Interviewer: What surface of the target does this binder cover?

Designer: It covers a largely hydrophobic patch of helices and an adjoining loop on a DUF2285 domain-containing protein from an unclassified Mesorhizobium. The binder is a nanobody. Every structure and every change in binding discussed here is computed rather than measured.

Interviewer: The target sequence is: MVSPLPDPEVADEAPSEPYLTPYDNKRVAMYMWLLDAAYDDEDWRVVARTVLHIDPEKEPKRAHRAWETHLARARWILKEGYKFLFPSPTTH

The starting nanobody is: QLQLVESGGGLVQAGGSMRLSCAASRNTADDLVGWHRQAPGKQRELVAKIVGFIKDYADSVKGRFTISRDNTKNTVYLQMNSLKVEDTAVYYCAAVDFGAQKGYWGQGTQVTVSS

The predicted pose of the binder on its target:
């Protein structure tokens, strides 16, 4: 089930830390939508407007940077970041 | 809490096929679900994962293994074709519930490929 969250404010650049941040945890639905849009090869300008709520005509550099970094972050979460959510085996 | 139960493992001849099932205690359509495997003396490695429409595979299984999902049965499958002795391992289902920010492992099912 997709967790329907309000659209929290989108930073100009996504986090780049090598671990999941509170920013990421609040924006899981957004990251999933970015991944789905990239899978469908949607125009980044459309995605920035509809998913990130940044007008690509008024602020093209900001919109493109936000889209690029948040999509890269979503891909990192899919490839690596999700691993931080597994419990380590305990040897007690 | 999400529970995962693997089934379908066993003994199979090299070149053969086998399908693993991962039954979940609830719908996992919005979760990352994956198969990992661990051979004796080796680290557990990702084999395949599915999230939404995106499927990803380890290089060693590309073209031979297919991950799929049946949401009506809360089940994720791993179809394994052209099996090799090197595929012998315990196969674990894993899922990440991003909303709860928590990952879960199944108990594992043994796959043994004999020459």

With residues numbered sequentially along each chain, not by an antibody scheme, how do the two meet?

Designer: The binder's CDR2 lies against target M32, L35, Y39, L78 and Y82, and CDR1 also touches Y82. CDR3 covers target N25, V28, I77, Y82, L85 and F86, while the binder's framework W105 also rests on F86.

Interviewer: That is our working design. In CDR3, binder Q101 touches target N25 and hydrogen bonds to it. What does Q101→N do?

Designer: The variant ranks about the same, so Q101 stays. The shorter amide still touches N25 but loses the hydrogen bond, and binder F98 picks up target M32. Either that bond contributes little or the new contact offsets its loss.

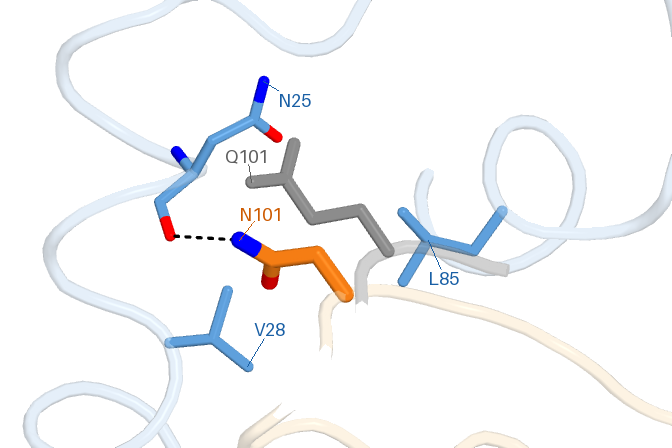
Q101→N near target N25, V28 and L85, with the old side chain gray, the new one orange and target residues blue. Throughout, dashed lines are the polar contacts of just the one model drawn; the text follows the consensus of the predictions, so the two can differ.

Interviewer: Next door, binder K102 only grazes target L85. What about K102→R?

Designer: Computed binding is essentially level, and lysine is kept. Arginine brushes L85 just as lightly, so the swap of one positive side chain for another probably happens too far out to matter.

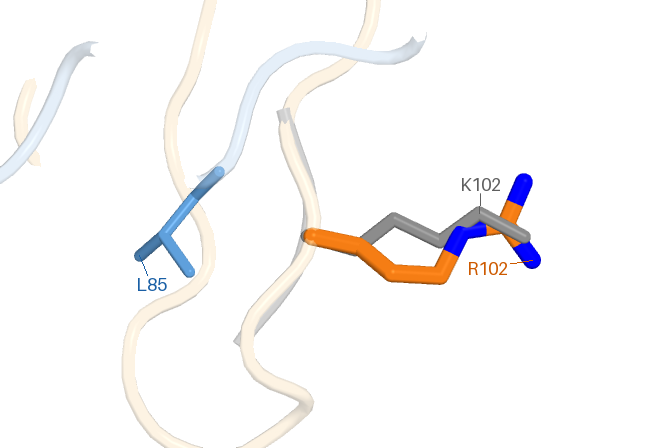
K102→R beside target L85.

Interviewer: G103, also in CDR3, makes a hydrogen bond from its backbone to that of target L85. How does G103→L fare?

Designer: It ranks far worse and is dropped. No reliable pose emerges, so I can't describe new contacts. Backbones this close may leave no room for a side chain, or the loop may need glycine's conformational freedom.

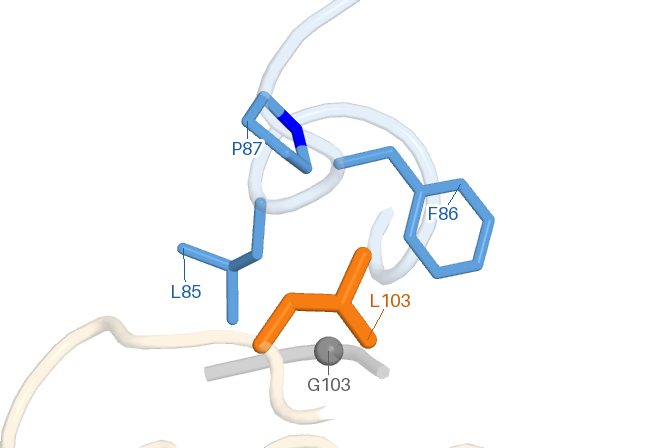
G103→L with target L85, F86 and P87.

Interviewer: In CDR2, I54 sits against target L35 and L78. What happens with I54→L?

Designer: There is no appreciable predicted change, and I54 remains. Leucine keeps target L35 and trades L78 for Y39, plausibly exchanging one hydrophobic contact for another of similar worth.

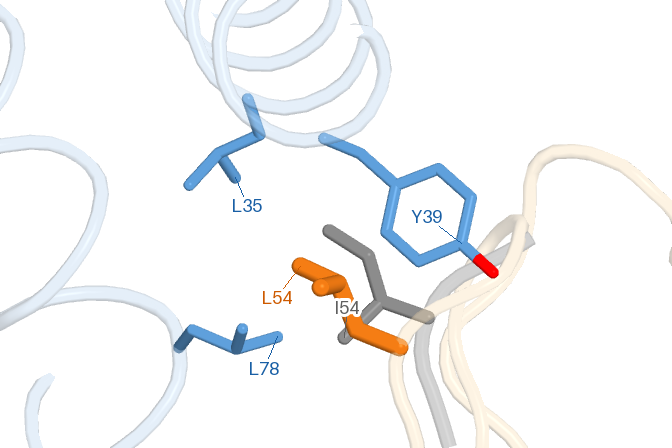
I54→L among target L35, Y39 and L78.

Interviewer: V51, in the same loop, contacts target M32 and L78. And V51→L?

Designer: That is a predicted gain, and L51 enters the working design. Leucine touches the same target residues. Its extra carbon and longer reach probably fill the space between those nonpolar side chains more snugly.

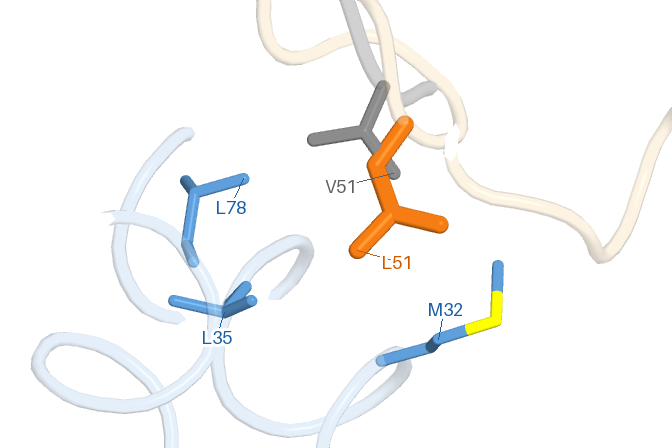
V51→L with target M32, L35 and L78.

Interviewer: F98 in CDR3 nestles among target V28, I77, Y82 and L85. What comes of F98→H?

Designer: Computed binding goes down sharply, so phenylalanine stays. The complex can't be modelled with confidence. Histidine is smaller and more polar, and this greasy pocket likely offers its ring nitrogens little to replace the water they would lose.

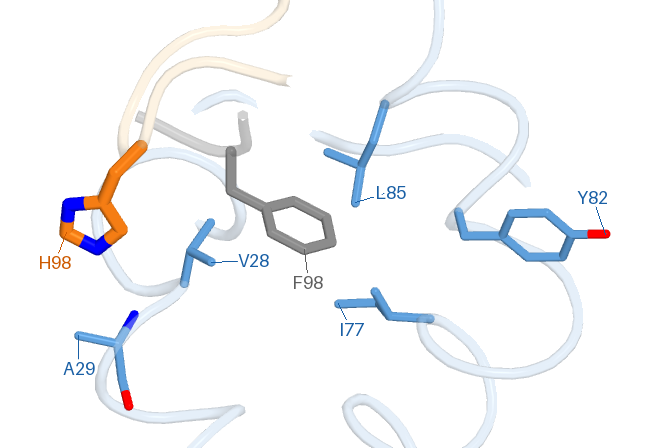
F98→H amid target V28, A29, I77, Y82 and L85.

Interviewer: Its CDR3 neighbour G99 has no consistent contact with the target. What does G99→F do?

Designer: The modelled interaction gets much stronger, and the mutation is carried forward alongside L51. The new ring lies across target V28, A29 and M32. It presumably buries a nonpolar stretch of helix that glycine cannot cover, with the small alanine leaving room for a flat ring.

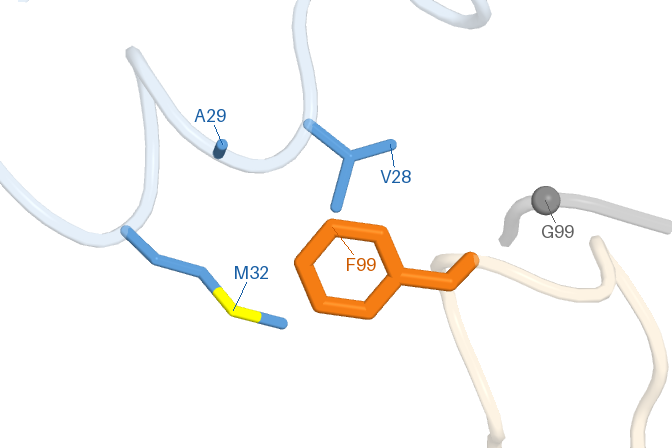
G99→F with target V28, A29 and M32.

Interviewer: Back in CDR2, F53 leans on target Y39. How does F53→L compare?

Designer: It ranks level with the working design and isn't adopted. Leucine also leans on Y39, which suggests that this contact doesn't require an aromatic partner.

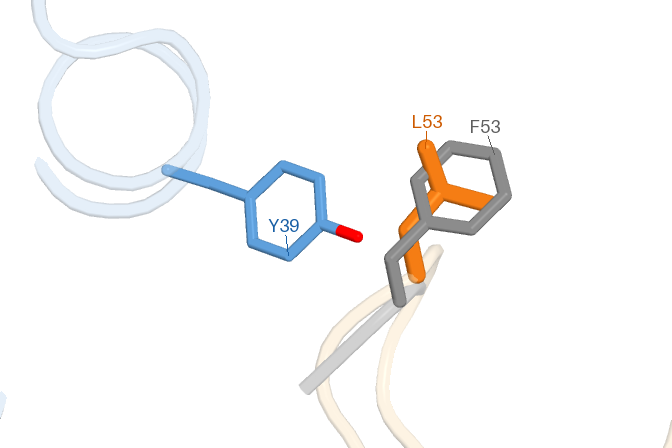
F53→L beside target Y39.

Interviewer: Return to binder G103 and its backbone bond to target L85. What about G103→R?

Designer: A large predicted loss follows, and glycine is retained. The binder has no dependable placement. Arginine and leucine differ greatly in chemistry yet fare alike, so the likely problem is giving up glycine's small size or flexibility.

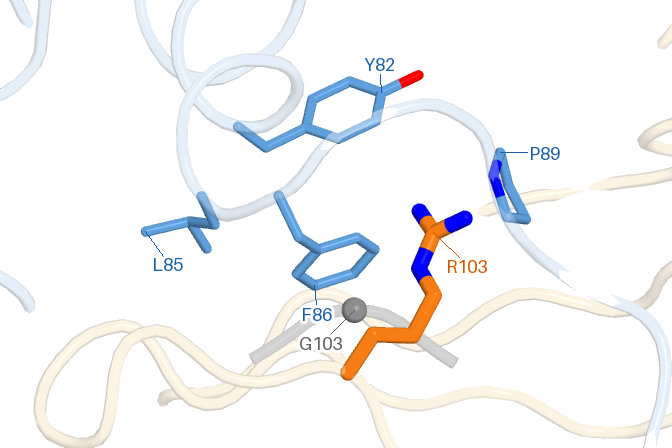
G103→R near target Y82, L85, F86 and P89.

Interviewer: K102→A removes the charge from the binder residue that skims target L85. What follows?

Designer: The ranking hardly moves, so K102 stays. Alanine has the same marginal contact, and neither lysine's length nor its charge seems to contribute much.

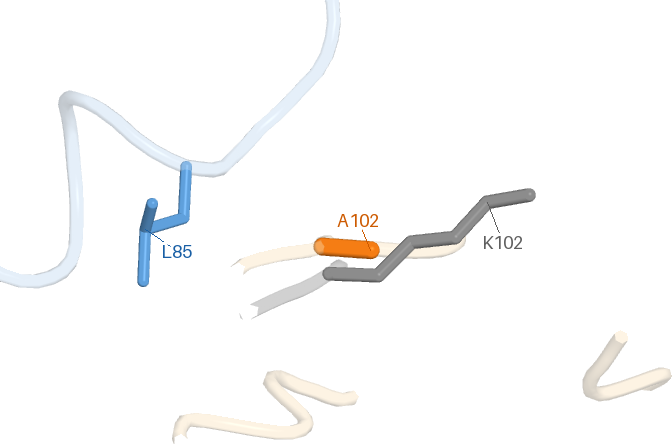
K102→A next to target L85.

Interviewer: V96 in CDR3 fits against target Y82, L85 and F86. How does V96→Y turn out?

Designer: It is expected to reduce affinity greatly and is set aside. Tyrosine keeps only L85, and the binder shifts. Binder L32 and H36 now reach target F86, and binder L46 meets target Y82, but binder L32 and L51 lose target L78, and binder F53 loses target Y39. The ring is probably too large for valine's niche and pushes the interface out of register.

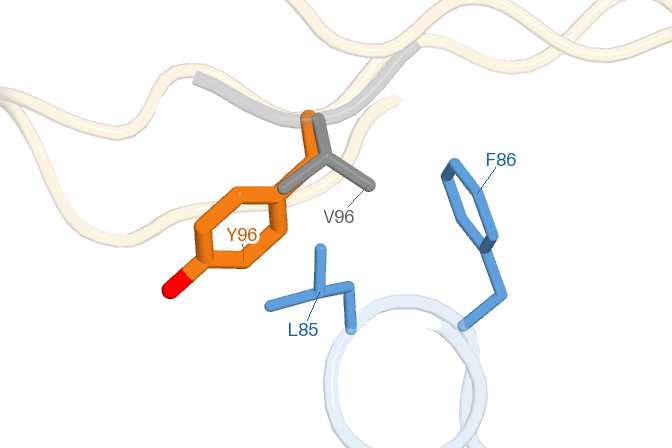
V96→Y with target L85 and F86, the old binder laid onto the new pose.

Interviewer: In the working design, L32 of CDR1 touches target L78 and Y82. What does L32→N give?

Designer: This variant ranks far worse, leaving leucine in place. Its pose is too uncertain to read contacts from. Asparagine is roughly leucine's size, so I suspect the cost comes from putting a polar amide against a hydrophobic surface.

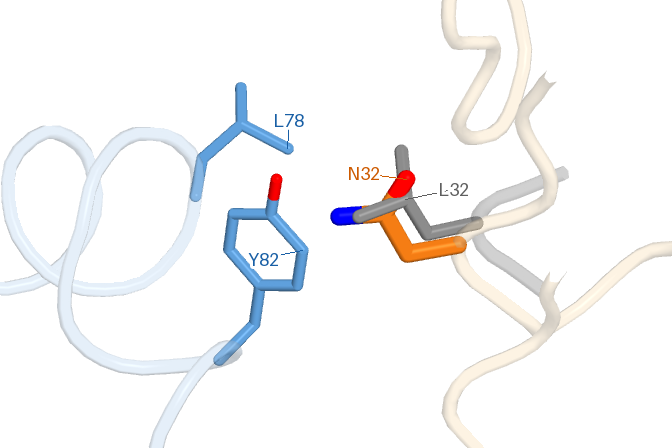
L32→N with target L78 and Y82.

Interviewer: Binder F53 still rests on target Y39. What happens with F53→R?

Designer: Computed binding goes up, and R53 joins L51 and F99 in the working design. Arginine keeps the Y39 contact and forms salt bridges with target D36 and D40. Phenylalanine and leucine both touch Y39 too, so the charge pairing is the likely source of the gain.

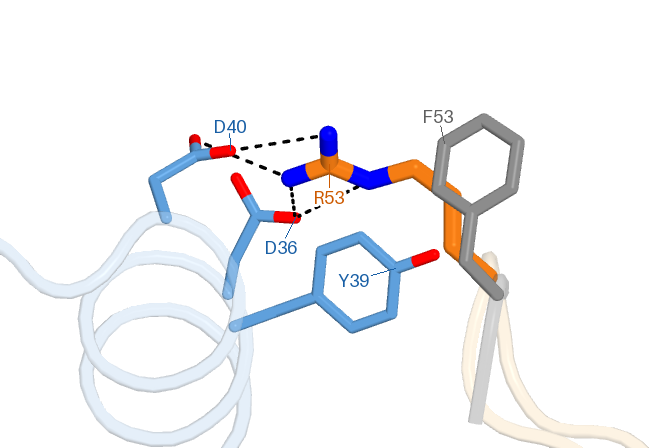
F53→R with target D36, Y39 and D40.

Interviewer: K102→D reverses the binder's charge at the fringe of target L85. What is the result?

Designer: The modelled interaction is about as strong as before, and lysine remains. Aspartate scarcely reaches L85 either, which fits a position with no important charged partner.

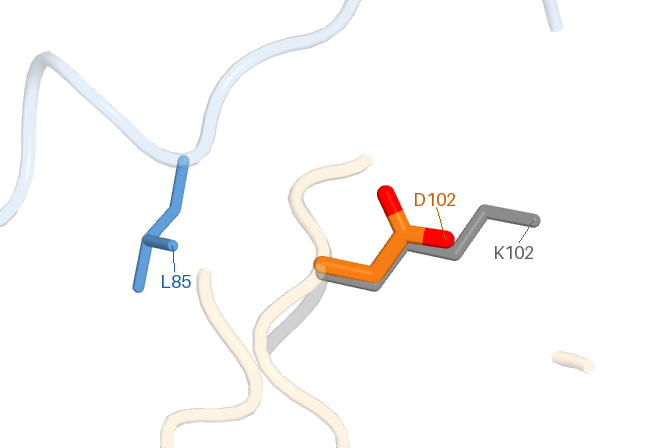
K102→D alongside target L85.

Interviewer: And K102→R on the present working design, where the lysine still just grazes target L85?

Designer: It makes no real difference to the ranking and isn't kept. Arginine's contact with L85 stays glancing, so the mutations elsewhere don't appear to give this position a new role.

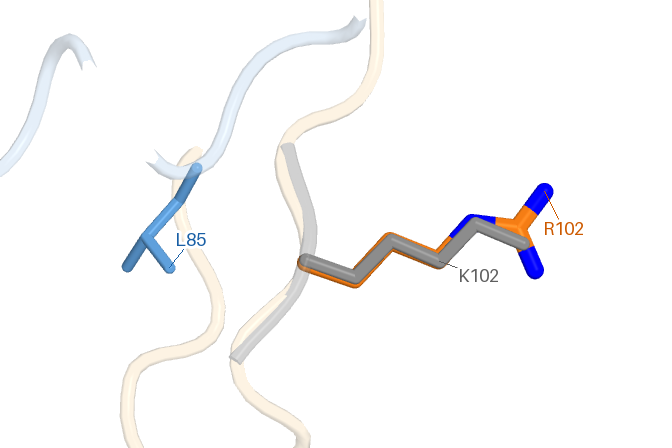
K102→R near target L85.

Interviewer: Binder F99 covers target V28, A29 and M32. How does F99→S fare?

Designer: The modelled interaction gets weaker, so F99 stays. Serine, like glycine, makes no lasting contact with the target. That supports the idea that the benefit comes from covering the helix, beyond simply replacing a flexible glycine.

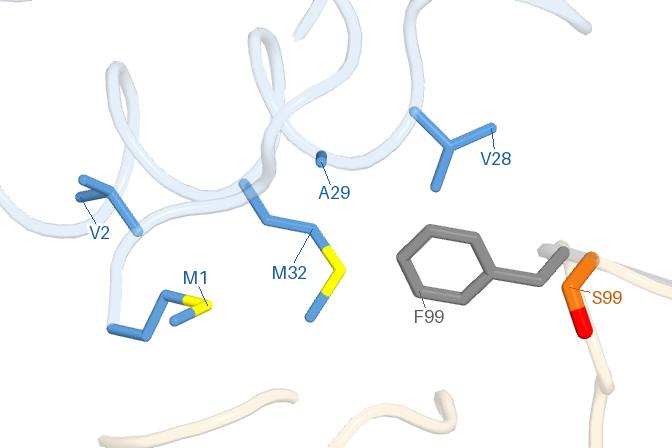
F99→S with target M1, V2, V28, A29 and M32.

Interviewer: Binder L32 lies against target L78 and Y82. What about its isomer, with L32→I?

Designer: It is a predicted loss, and leucine is kept. Isoleucine touches the same pair. Elsewhere, binder R44 meets target P89, and binder W105 touches target P87 and hydrogen bonds to its backbone. Those contacts don't explain the loss, though branching closer to the backbone may fit less well here.

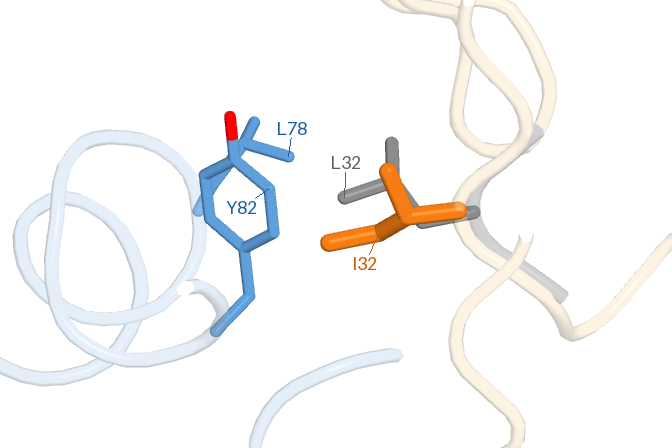
L32→I beside target L78 and Y82.

Interviewer: Which design comes out best overall?

Designer: The one carrying V51→L + F53→R + G99→F, which ranks far better than the start and has a confidently predicted interface. Its sequence is: QLQLVESGGGLVQAGGSMRLSCAASRNTADDLVGWHRQAPGKQRELVAKILGRIKDYADSVKGRFTISRDNTKNTVYLQMNSLKVEDTAVYYCAAVDFFAQKGYWGQGTQVTVSS

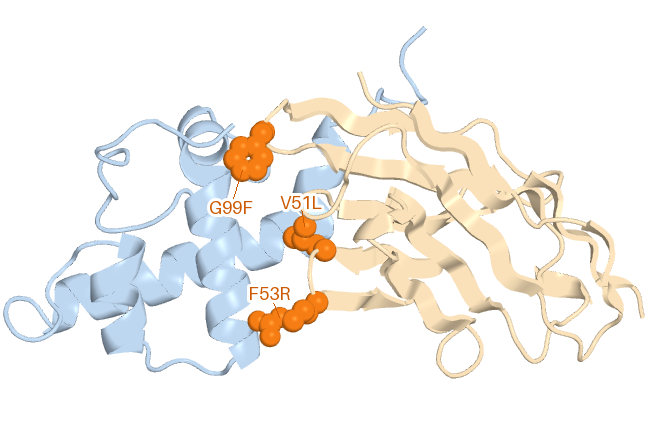
The whole final complex, with the target pale blue, the binder pale orange and the side chains that differ from the start as orange spheres.

Interviewer: So what does this target want from a binder?

Designer: The predictions favor a closely fitted hydrophobic centre. In CDR3, that means a compact V96 against target Y82, L85 and F86, a nonpolar ring at 98, and another at 99 over target V28, A29 and M32. They favor leucine at binder positions 32 and 51, both against target L78, and glycine at 103, where the backbones meet. At the edge, they favor arginine at 53, which lies on target Y39 while pairing with D36 and D40.

The final model also has binder K49 on target L78 and Y82, binder A94 and W105 on target F86, and a salt bridge from binder D56 to target K79, though no variant tests these. Binder position 54 accepts isoleucine or leucine, 101 accepts either amide, and 102 tolerates positive, neutral or negative side chains.

What the predictions disfavor is polarity at binder positions 32 and 98, isoleucine at 32, a bulky ring at 96, a small residue at 99, and a large side chain in place of G103.